# Side chain by side chain: a minibinder for a SoxY domain

A tryptophan flanked by acidic residues near the end of the chain marks this site on a bacterial Ig-like SoxY domain-containing protein. The rest of the site consists of two strands and nearby loops.

Target sequence: MSRRQMLWRVGAAGLVALWPAGGWTTQETVQQAIRQRIGAREPQAGGMTVTLPKIAETGNSVPLTVTVDSAMTREDHVLRIHVFVPGNPEPVAATYHLGVRAGKAQIGTQIRLARSQTVLAMAEMNDGSVRSGSASIIVTLGACVDEIWTD

Starting minibinder, 78 residues: MSRAKEYAEKLAEYGKKKYPNLKFKALDEDGYSFTFEFESNDPDDPDYIIVEMNLDYTSPLYFKVVFDGKELEFELFQ

Structure prediction before any mutation:
């Protein structure tokens, strides 16, 4: 058994207090989630748009639109759109699997954001390339992200 | 029945009423997501969209996708 598995006992270490709030652990978690979805491929910024409001009073229900610049033909189409929320406790919000007949690579939803963050989307293209887009948002009152949506 | 499955079934019923020319399936969910599928009713050109939603972070109450060149909108407000 590793003593490091009891990290909550390290409270007086001082070195932990030097880490930026949320940056170290959240960055490693989102990088792992990205690697699990796209493997070793390097996402290329551009060719898609992530739309969020610049400011939300609450993170409970924030509108999100993702559009990928693709004609959605057999020769040029989106296979999957992944949405990542790196400022939340778990970084993956959704994955959309598209067929060519969609005709437009566009999705809209509402997301919960625990805090101000940069929301990241990635599109896997049929040629094996990966596109990325992002949008930053200020959230005045963060959502409780461990609750199930209710009516 | 899980809460995610209940939402997927409500979405399918909503879709049947609003978009009767499409097929909808609620698929299995795990602890963080549920899956909802739209299927073409065109036997000569079948296609689909599959949506995997993490219920902690995305709303099953409202979403939009494009299918067959047309915007589909789903709303489960009370």
């Amino acid at each position: 058994m590793s003593r490091r598995q009891m990290l909550w006992r390290v409270g007086a270490a001082g070195l932990v207090a030097l880490w930026p709030a949320g940056g170290w652990t959240t960055q490693e978690t989102v990088q792992q989630a990205i690697r699990q979805r796209i493997g070793a491929r390097e996402p290329q910024a551009g060719g898609m748009t992530v739309t969020l409001p610049k400011i939300a009073e609450t993170g409970n229900s924030v509108p999100l639109t993702v559009t990928v610049d693709s004609a959605m033909t057999r020769e040029d189409h989106v296979l999957r759109i992944h949405v990542f929320v790196p400022g939340n406790p778990e970084p993956v919000a959704a994955t959309y699997h598209l067929g060519v007949r969609a005709g437009k690579a566009q999705i809209g939803t509402q997301i919960r954001l625990a805090r101000s963050q940069t929301v990241l989307a990635m599109a896997e293209m049929n040629d094996g390339s990966v596109r990325s887009g992002s949008a930053s948002i200020i959230v005045t009152l963060g959502a409780c992200v461990d609750e199930i949506w209710t009516d | 029945m899980s809460r995610a499955k209940e939402y997927a079934e409500k979405l399918a019923e909503y879709g049947k009423k609003k978009y009767p020319n499409l097929k909808f399936k609620a698929l299995d969910e795990d602890g963080y997501s549920f899956t909802f599928e739209f299927e073409s009713n065109d036997p000569d050109d079948p296609d689909y969209i599959i949506v995997e939603m993490n219920l902690d972070y995305t709303s099953p109450l409202y979403f939009k996708v494009v299918f067959d060149g047309k915007e589909l909108e789903f709303e489960l407000f009370q």

All structures and binding effects here come from computation, not measurement. Each round alters the current lead, the best design so far, and is compared with it. Substitutions are always in the binder, and residues numbered above 78 belong to the target.

## Round 1

What is the expected binding outcome of Asp47→Gln + Ile49→Ala?

Prediction: Probably much weaker binding. In a binder loop, Asp47 hydrogen-bonds to the backbone of target Val100 and Arg101, whereas glutamine only rests against Arg101. On strand 3, alanine gives up Ile49's packing against Leu98. Either loss, polar or hydrophobic, could be responsible.

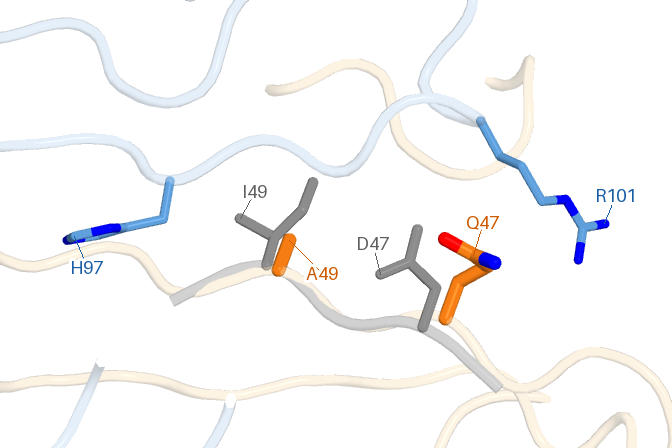
Asp47→Gln + Ile49→Ala near target His97 and Arg101, with the old binder laid onto the new pose (old side chains gray, new orange, target blue). The close-ups each come from a single predicted structure, whose polar contacts are dashed; the text goes by what most predictions agree on, which may be fewer bonds.

## Round 2

Does Tyr7→Ile + Asp42→Gln weaken binding?

Prediction: Yes, it is expected to. On helix 1, Tyr7 hydrogen-bonds to the backbone of target Trp149, which an isoleucine side chain cannot do. Neutral Gln42 still touches Arg101 but loses aspartate's salt bridge.

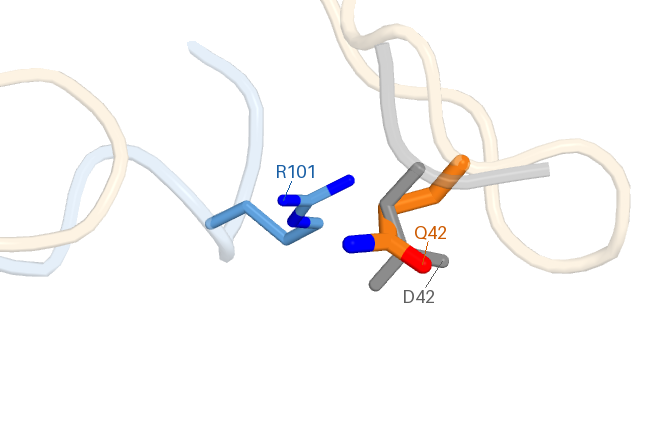
Asp42→Gln beside target Arg101.

## Round 3

What happens to binding in the Val51→Ser + Ser59→Ala + Phe63→Leu variant?

Prediction: It likely goes down. Ser51 still meets target Tyr96 but offers the ring less hydrophobic surface. Ala59 keeps its backbone bond to Gln110 while losing Trp149, and Leu63, on strand 4, loses phenylalanine's contact with Thr109. Thinner packing may explain the decline.

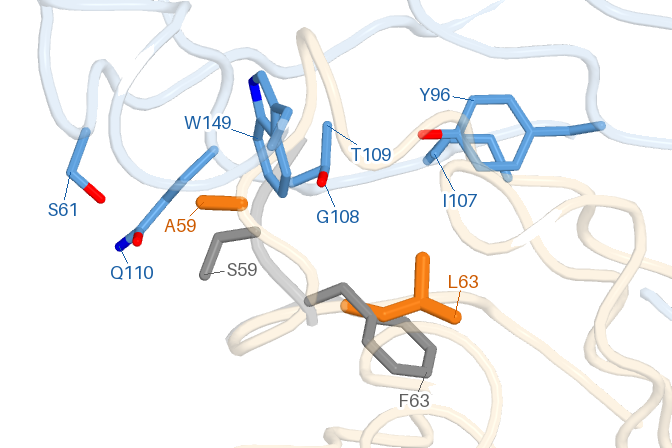
Ser59→Ala + Phe63→Leu with target Tyr96, Thr109, Gln110 and Trp149.

## Round 4

What is the expected outcome of Tyr7→Leu + Asp47→Gln + Met53→Ile?

Prediction: Probably diminished binding. Leu7 loses the hydrogen bond to target Trp149, and Gln47 bonds to the backbone of Val100 but no longer that of Arg101. On strand 3, Ile53 settles against Ala94, which methionine only grazes, but apparently cannot compensate.

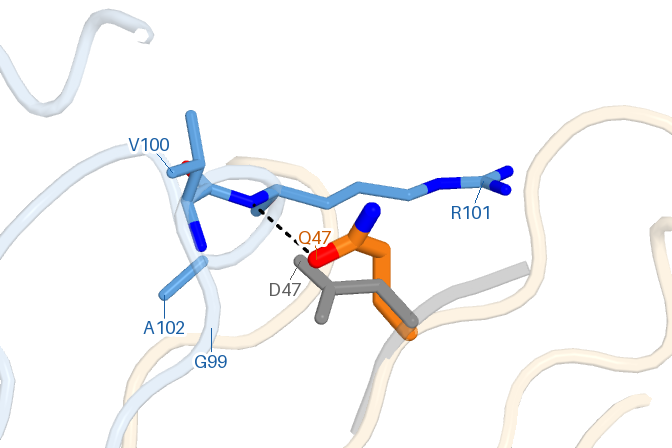
Asp47→Gln beside target Gly99, Val100, Arg101 and Ala102.

## Round 5

Does Thr58→Ala + Ser59→Asn weaken binding?

Prediction: No, it likely strengthens it. Both sit in the loop joining binder strands 3 and 4. Asn59 keeps serine's contacts and adds packing and a side-chain hydrogen bond with target Gln110, plausibly because its amide reaches farther. Ala58 loses threonine's contact with Ala93 but retains its backbone bond to Trp149. Neither is tested alone, and both enter the current lead.

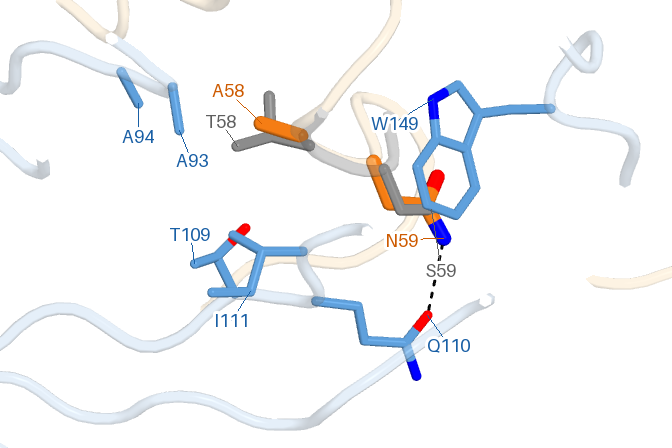
Thr58→Ala + Ser59→Asn with target Ala93, Gln110 and Trp149.

## Round 6

What happens to binding with Lys64→Met + Glu71→Asp?

Prediction: It likely stays put. On strand 4, Met64 preserves the backbone bond to target Gly108 and adds contact with Gln106. Glu71 only brushes Gln106, so the shorter aspartate has little to lose. Neither is kept.

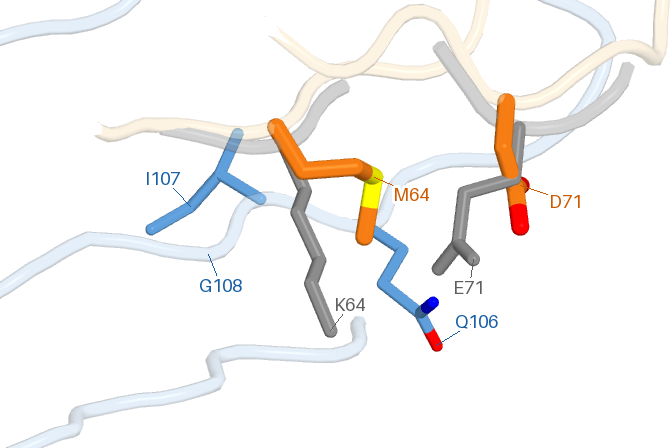
Lys64→Met + Glu71→Asp near target Gln106, Ile107 and Gly108.

## Round 7

What is the expected outcome of Met53→Leu + Val66→Ile?

Prediction: Probably unchanged binding. Leu53, like methionine, only skims target Ala93, Ala94 and Tyr96. On strand 4, the larger Ile66 reaches Gln106 as well as Lys104, without evident benefit. The current lead stands.

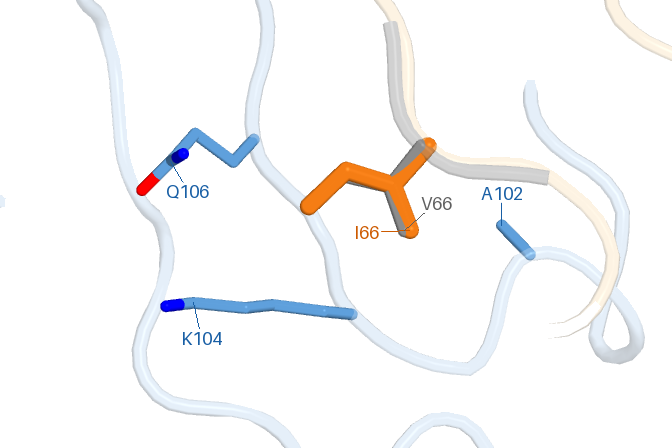
Val66→Ile near target Ala102, Lys104 and Gln106.

## Round 8

Does Asn59→Trp + Tyr62→Ser weaken binding?

Prediction: Yes, it probably does. Trp59 loses all of asparagine's contacts with target Gln110 and Trp149, perhaps because the indole is too bulky here. Little remains of Tyr62's packing against Thr109 and Gln110, and binder helix 1 loses its bonds to Trp149 and Asp151.

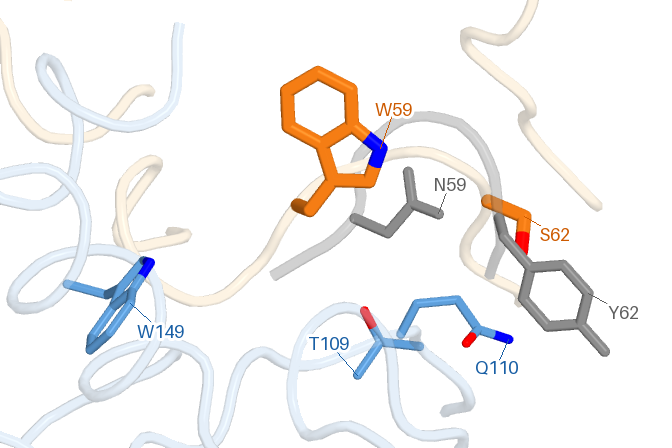
Asn59→Trp + Tyr62→Ser with target Thr109, Gln110 and Trp149.

## Round 9

What happens to binding with Ile49→Ser + Asn54→Leu + Val65→Ser?

Prediction: It likely falls sharply. The variant cannot be placed reliably, so its contacts are unknown. In the current lead, Ile49 lies against target Leu98 and Ala102, Asn54 pairs with Ala93, and Val65 grazes Gln106 and Ile107. Replacing two strand-favoring hydrophobic residues with serine may undermine the binder's sheet.

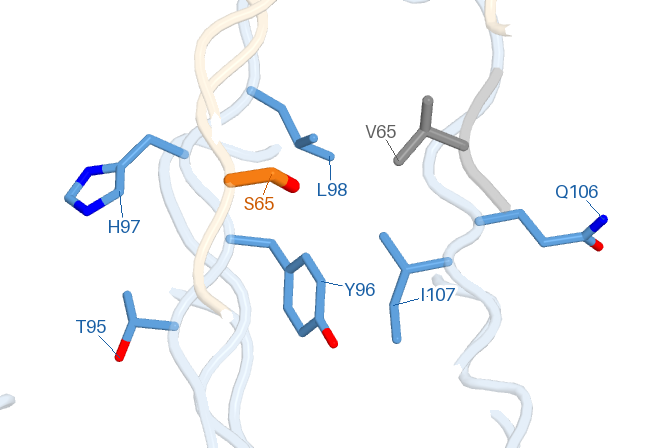
Val65→Ser near target Tyr96, Gln106 and Ile107, with the variant laid onto the earlier design's pose.

## Round 10

What is the expected outcome of Ala58→Val + Pro60→Glu + Leu76→Met?

Prediction: Probably greatly diminished binding. Val58 loses the backbone bond to target Trp149, and Glu60 loses proline's packing there. Met76 gives up only a faint contact with Asp151. Helix 1 also loses contacts with Ile148, Trp149 and Asp151, suggesting that the binder loop helps position the target's tail.

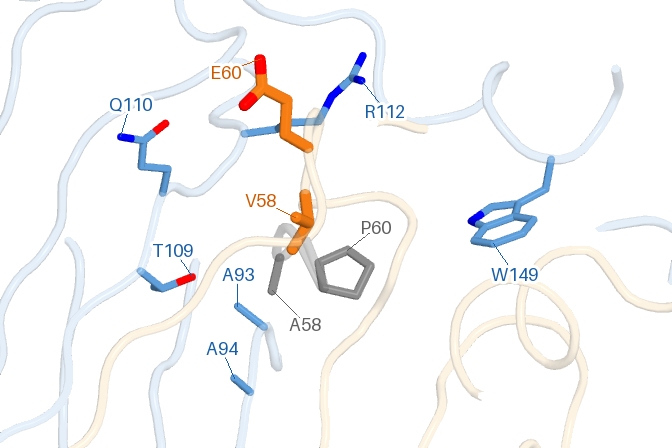
Ala58→Val + Pro60→Glu with target Gln110, Arg112 and Trp149.

## Round 11

Does Tyr48→Asp + Pro60→Val + Leu76→Ile weaken binding?

Prediction: Yes, modelled binding drops. Aspartate, a poor strand former, loses Tyr48's backbone bond to target Gly99, while Ile76 sheds a marginal contact with Asp151. Val60 fails to hold Trp149 despite being hydrophobic, so proline's rigid ring may be what suits this spot.

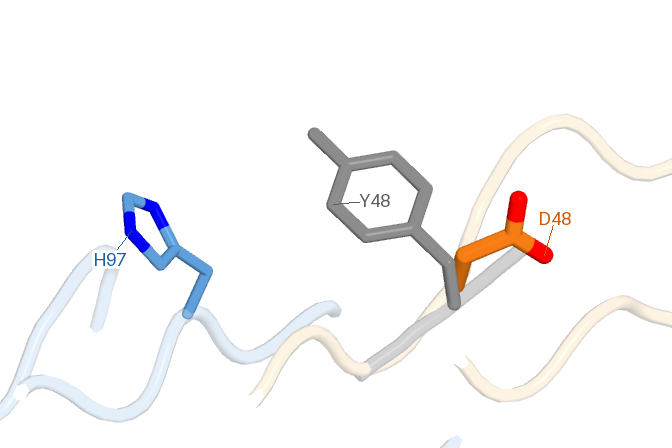
Tyr48→Asp beside target His97.

## Round 12

What happens to binding with Lys10→Tyr + Tyr57→Ile?

Prediction: It likely drops steeply. In the binder loop, Tyr57 touches target Val85, Asn88, Glu90, Ala93 and Val145 and bonds to the backbones of Glu90 and Arg112. Isoleucine manages only packing against Ala93 and Ile111. On helix 1, Tyr10 forfeits lysine's salt bridge to Asp151, so either substitution may contribute.

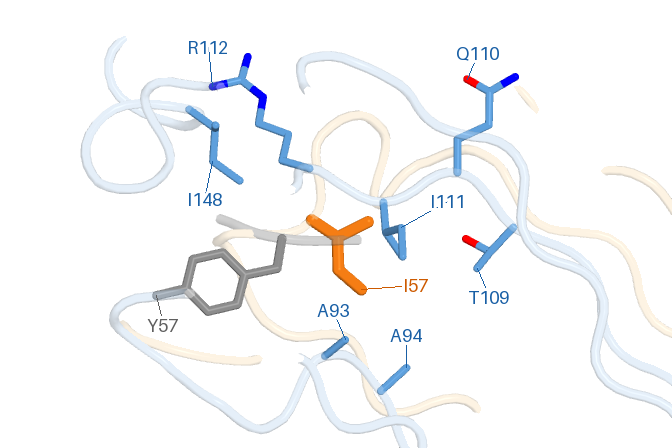
Tyr57→Ile with target Ala93, Ile111 and Arg112.

## Round 13

What is the expected outcome of Val51→Ile + Tyr57→Asn + Phe77→Leu?

Prediction: Probably improved binding. Asn57 packs less widely than tyrosine but keeps the bonds to target Glu90 and Arg112, adding others to Asn88 and the Val92 backbone. Together with round 12, this suggests the pocket rewards hydrogen bonding more than bulk. Ile51 still meets Tyr96, and Leu77 still grazes Asp151. All three are carried forward, their separate effects unresolved.

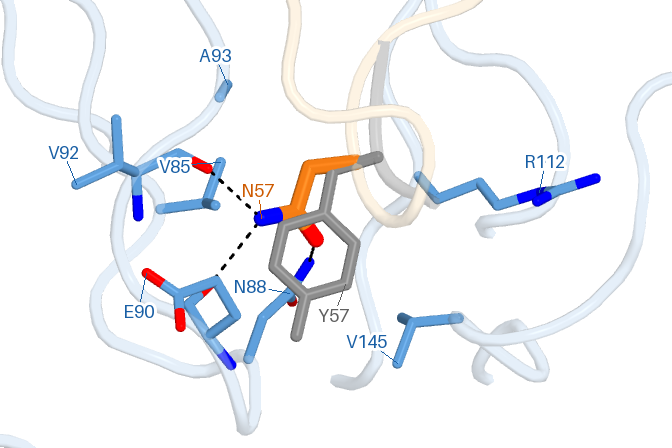
Tyr57→Asn among target Val85, Asn88, Glu90, Val92 and Arg112.

## Round 14

Does Asn54→Asp + Phe67→Met + Gly69→Ile weaken binding?

Prediction: Yes, and the computed loss is large. Asp54 loses asparagine's hydrogen bond to the target Val92 backbone and brings negative charge near Glu90. Ile69 loses glycine's backbone bond to Ala102, although Met67 gains one, and binder Asp68 loses its salt bridge to Arg101. Repulsion and a distorted turn are both plausible causes.

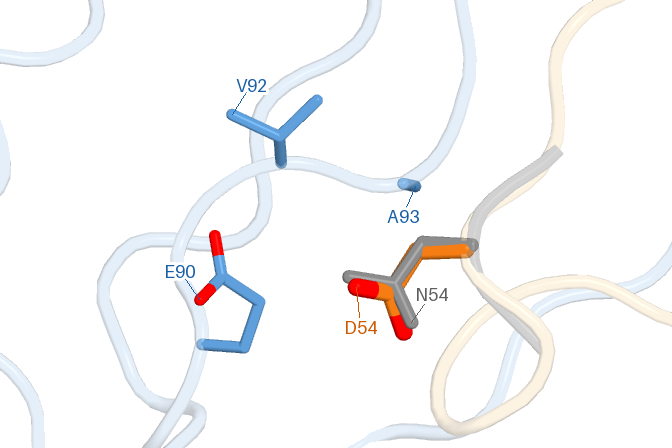
Asn54→Asp beside target Glu90, Val92 and Ala93.

## Round 15

What happens to binding with Arg3→Thr + Phe67→Met?

Prediction: It likely holds steady. On helix 1, Thr3 loses arginine's apparently dispensable contact with target Ile148. Met67, like phenylalanine, hardly engages Arg101 or Ala102, which points to positions 54 and 69 for the previous round's loss. Neither substitution is kept.

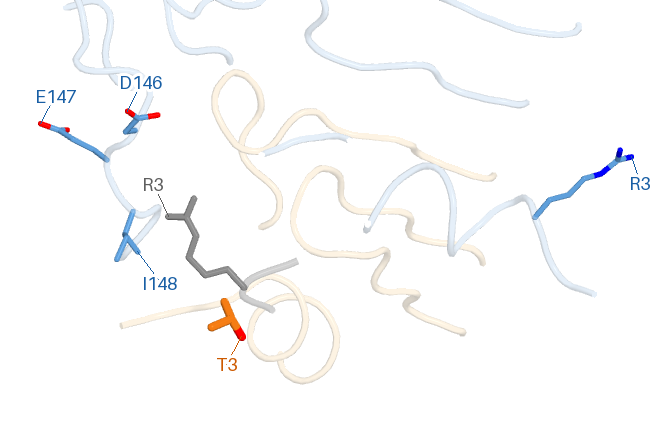
Binder Arg3→Thr near target Asp146, Glu147 and Ile148.

## Round 16

What is the expected outcome of Arg3→Phe + Val66→Phe?

Prediction: Probably stronger binding. Phe3 keeps the contact with target Ile148, now through a hydrophobic ring, and Phe66 adds Gln106 to valine's contact with Lys104. Ile66 reaches the same pair in round 7 without gain, so the contacts alone do not explain this result. Both substitutions join the current lead.

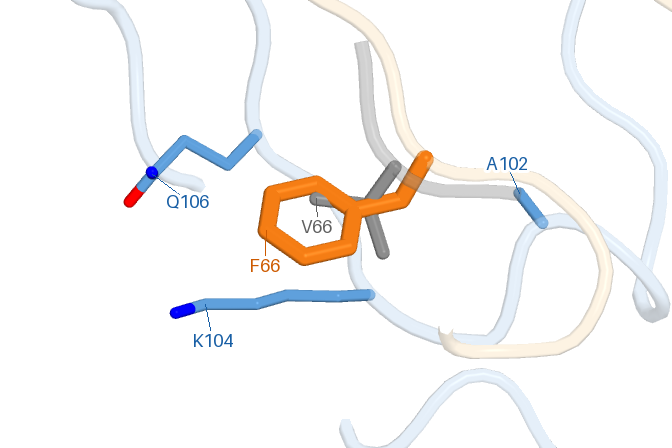
Val66→Phe near target Ala102, Lys104 and Gln106.

## Round 17

Does Gly31→Pro + Lys64→Met + Phe67→Tyr weaken binding?

Prediction: Yes, probably severely. No dependable bound arrangement emerges. In the current lead, Gly31 has no lasting target contact, Lys64 pairs with the backbone of target Gly108, and Phe67 skims Arg101 and Ala102. Since Met64 is tolerated in round 6, proline straining its loop or the new hydroxyl at 67 is a likelier cause.

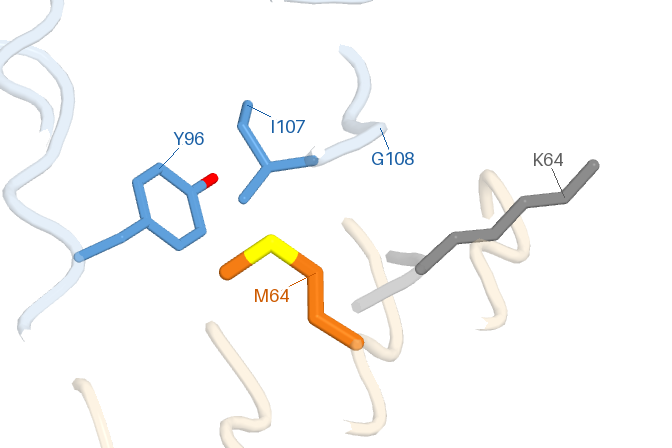
Lys64→Met near target Tyr96, Ile107 and Gly108, with the variant laid onto the earlier design's pose.

## What does this target want from a binder?

The best design comes from round 16 and is predicted to bind far better than the start. It carries Arg3→Phe + Val51→Ile + Tyr57→Asn + Thr58→Ala + Ser59→Asn + Val66→Phe + Phe77→Leu.

Final sequence: MSFAKEYAEKLAEYGKKKYPNLKFKALDEDGYSFTFEFESNDPDDPDYIIIEMNLDNANPLYFKVFFDGKELEFELLQ

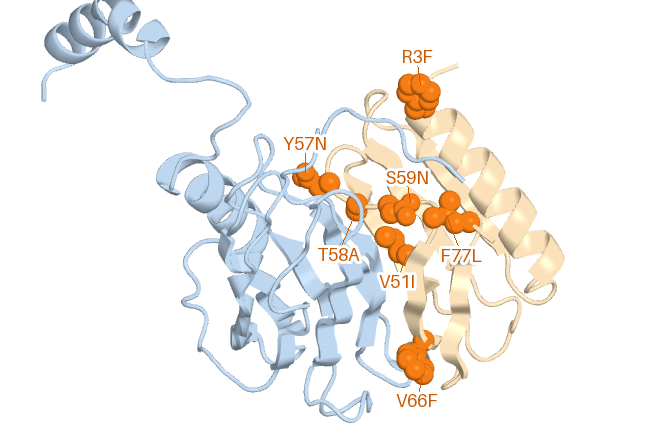
The final complex, with the target pale blue, the binder pale orange and side chains that differ from the start as orange spheres.

The predictions favor a binder whose strands 3 and 4 pair with the target's backbone, with hydrophobic side chains at 49 and 51 against Leu98 and Tyr96. In the connecting loop, they favor compact amides at 57 and 59 for Asn88 and Gln110, and alanine at 58 and proline at 60 beside Trp149. Around this core, the preferred design keeps Tyr7, Asp47 and Asn54 for hydrogen bonds to the target backbone, and has aromatic rings at 3 and 66.

The predictions disfavor small residues at 49, negative charge at 54, a purely hydrophobic side chain at 57, great bulk at 59, and replacing Pro60 or possibly Gly31 and Gly69. Because every round combines substitutions, each single-position preference remains an inference.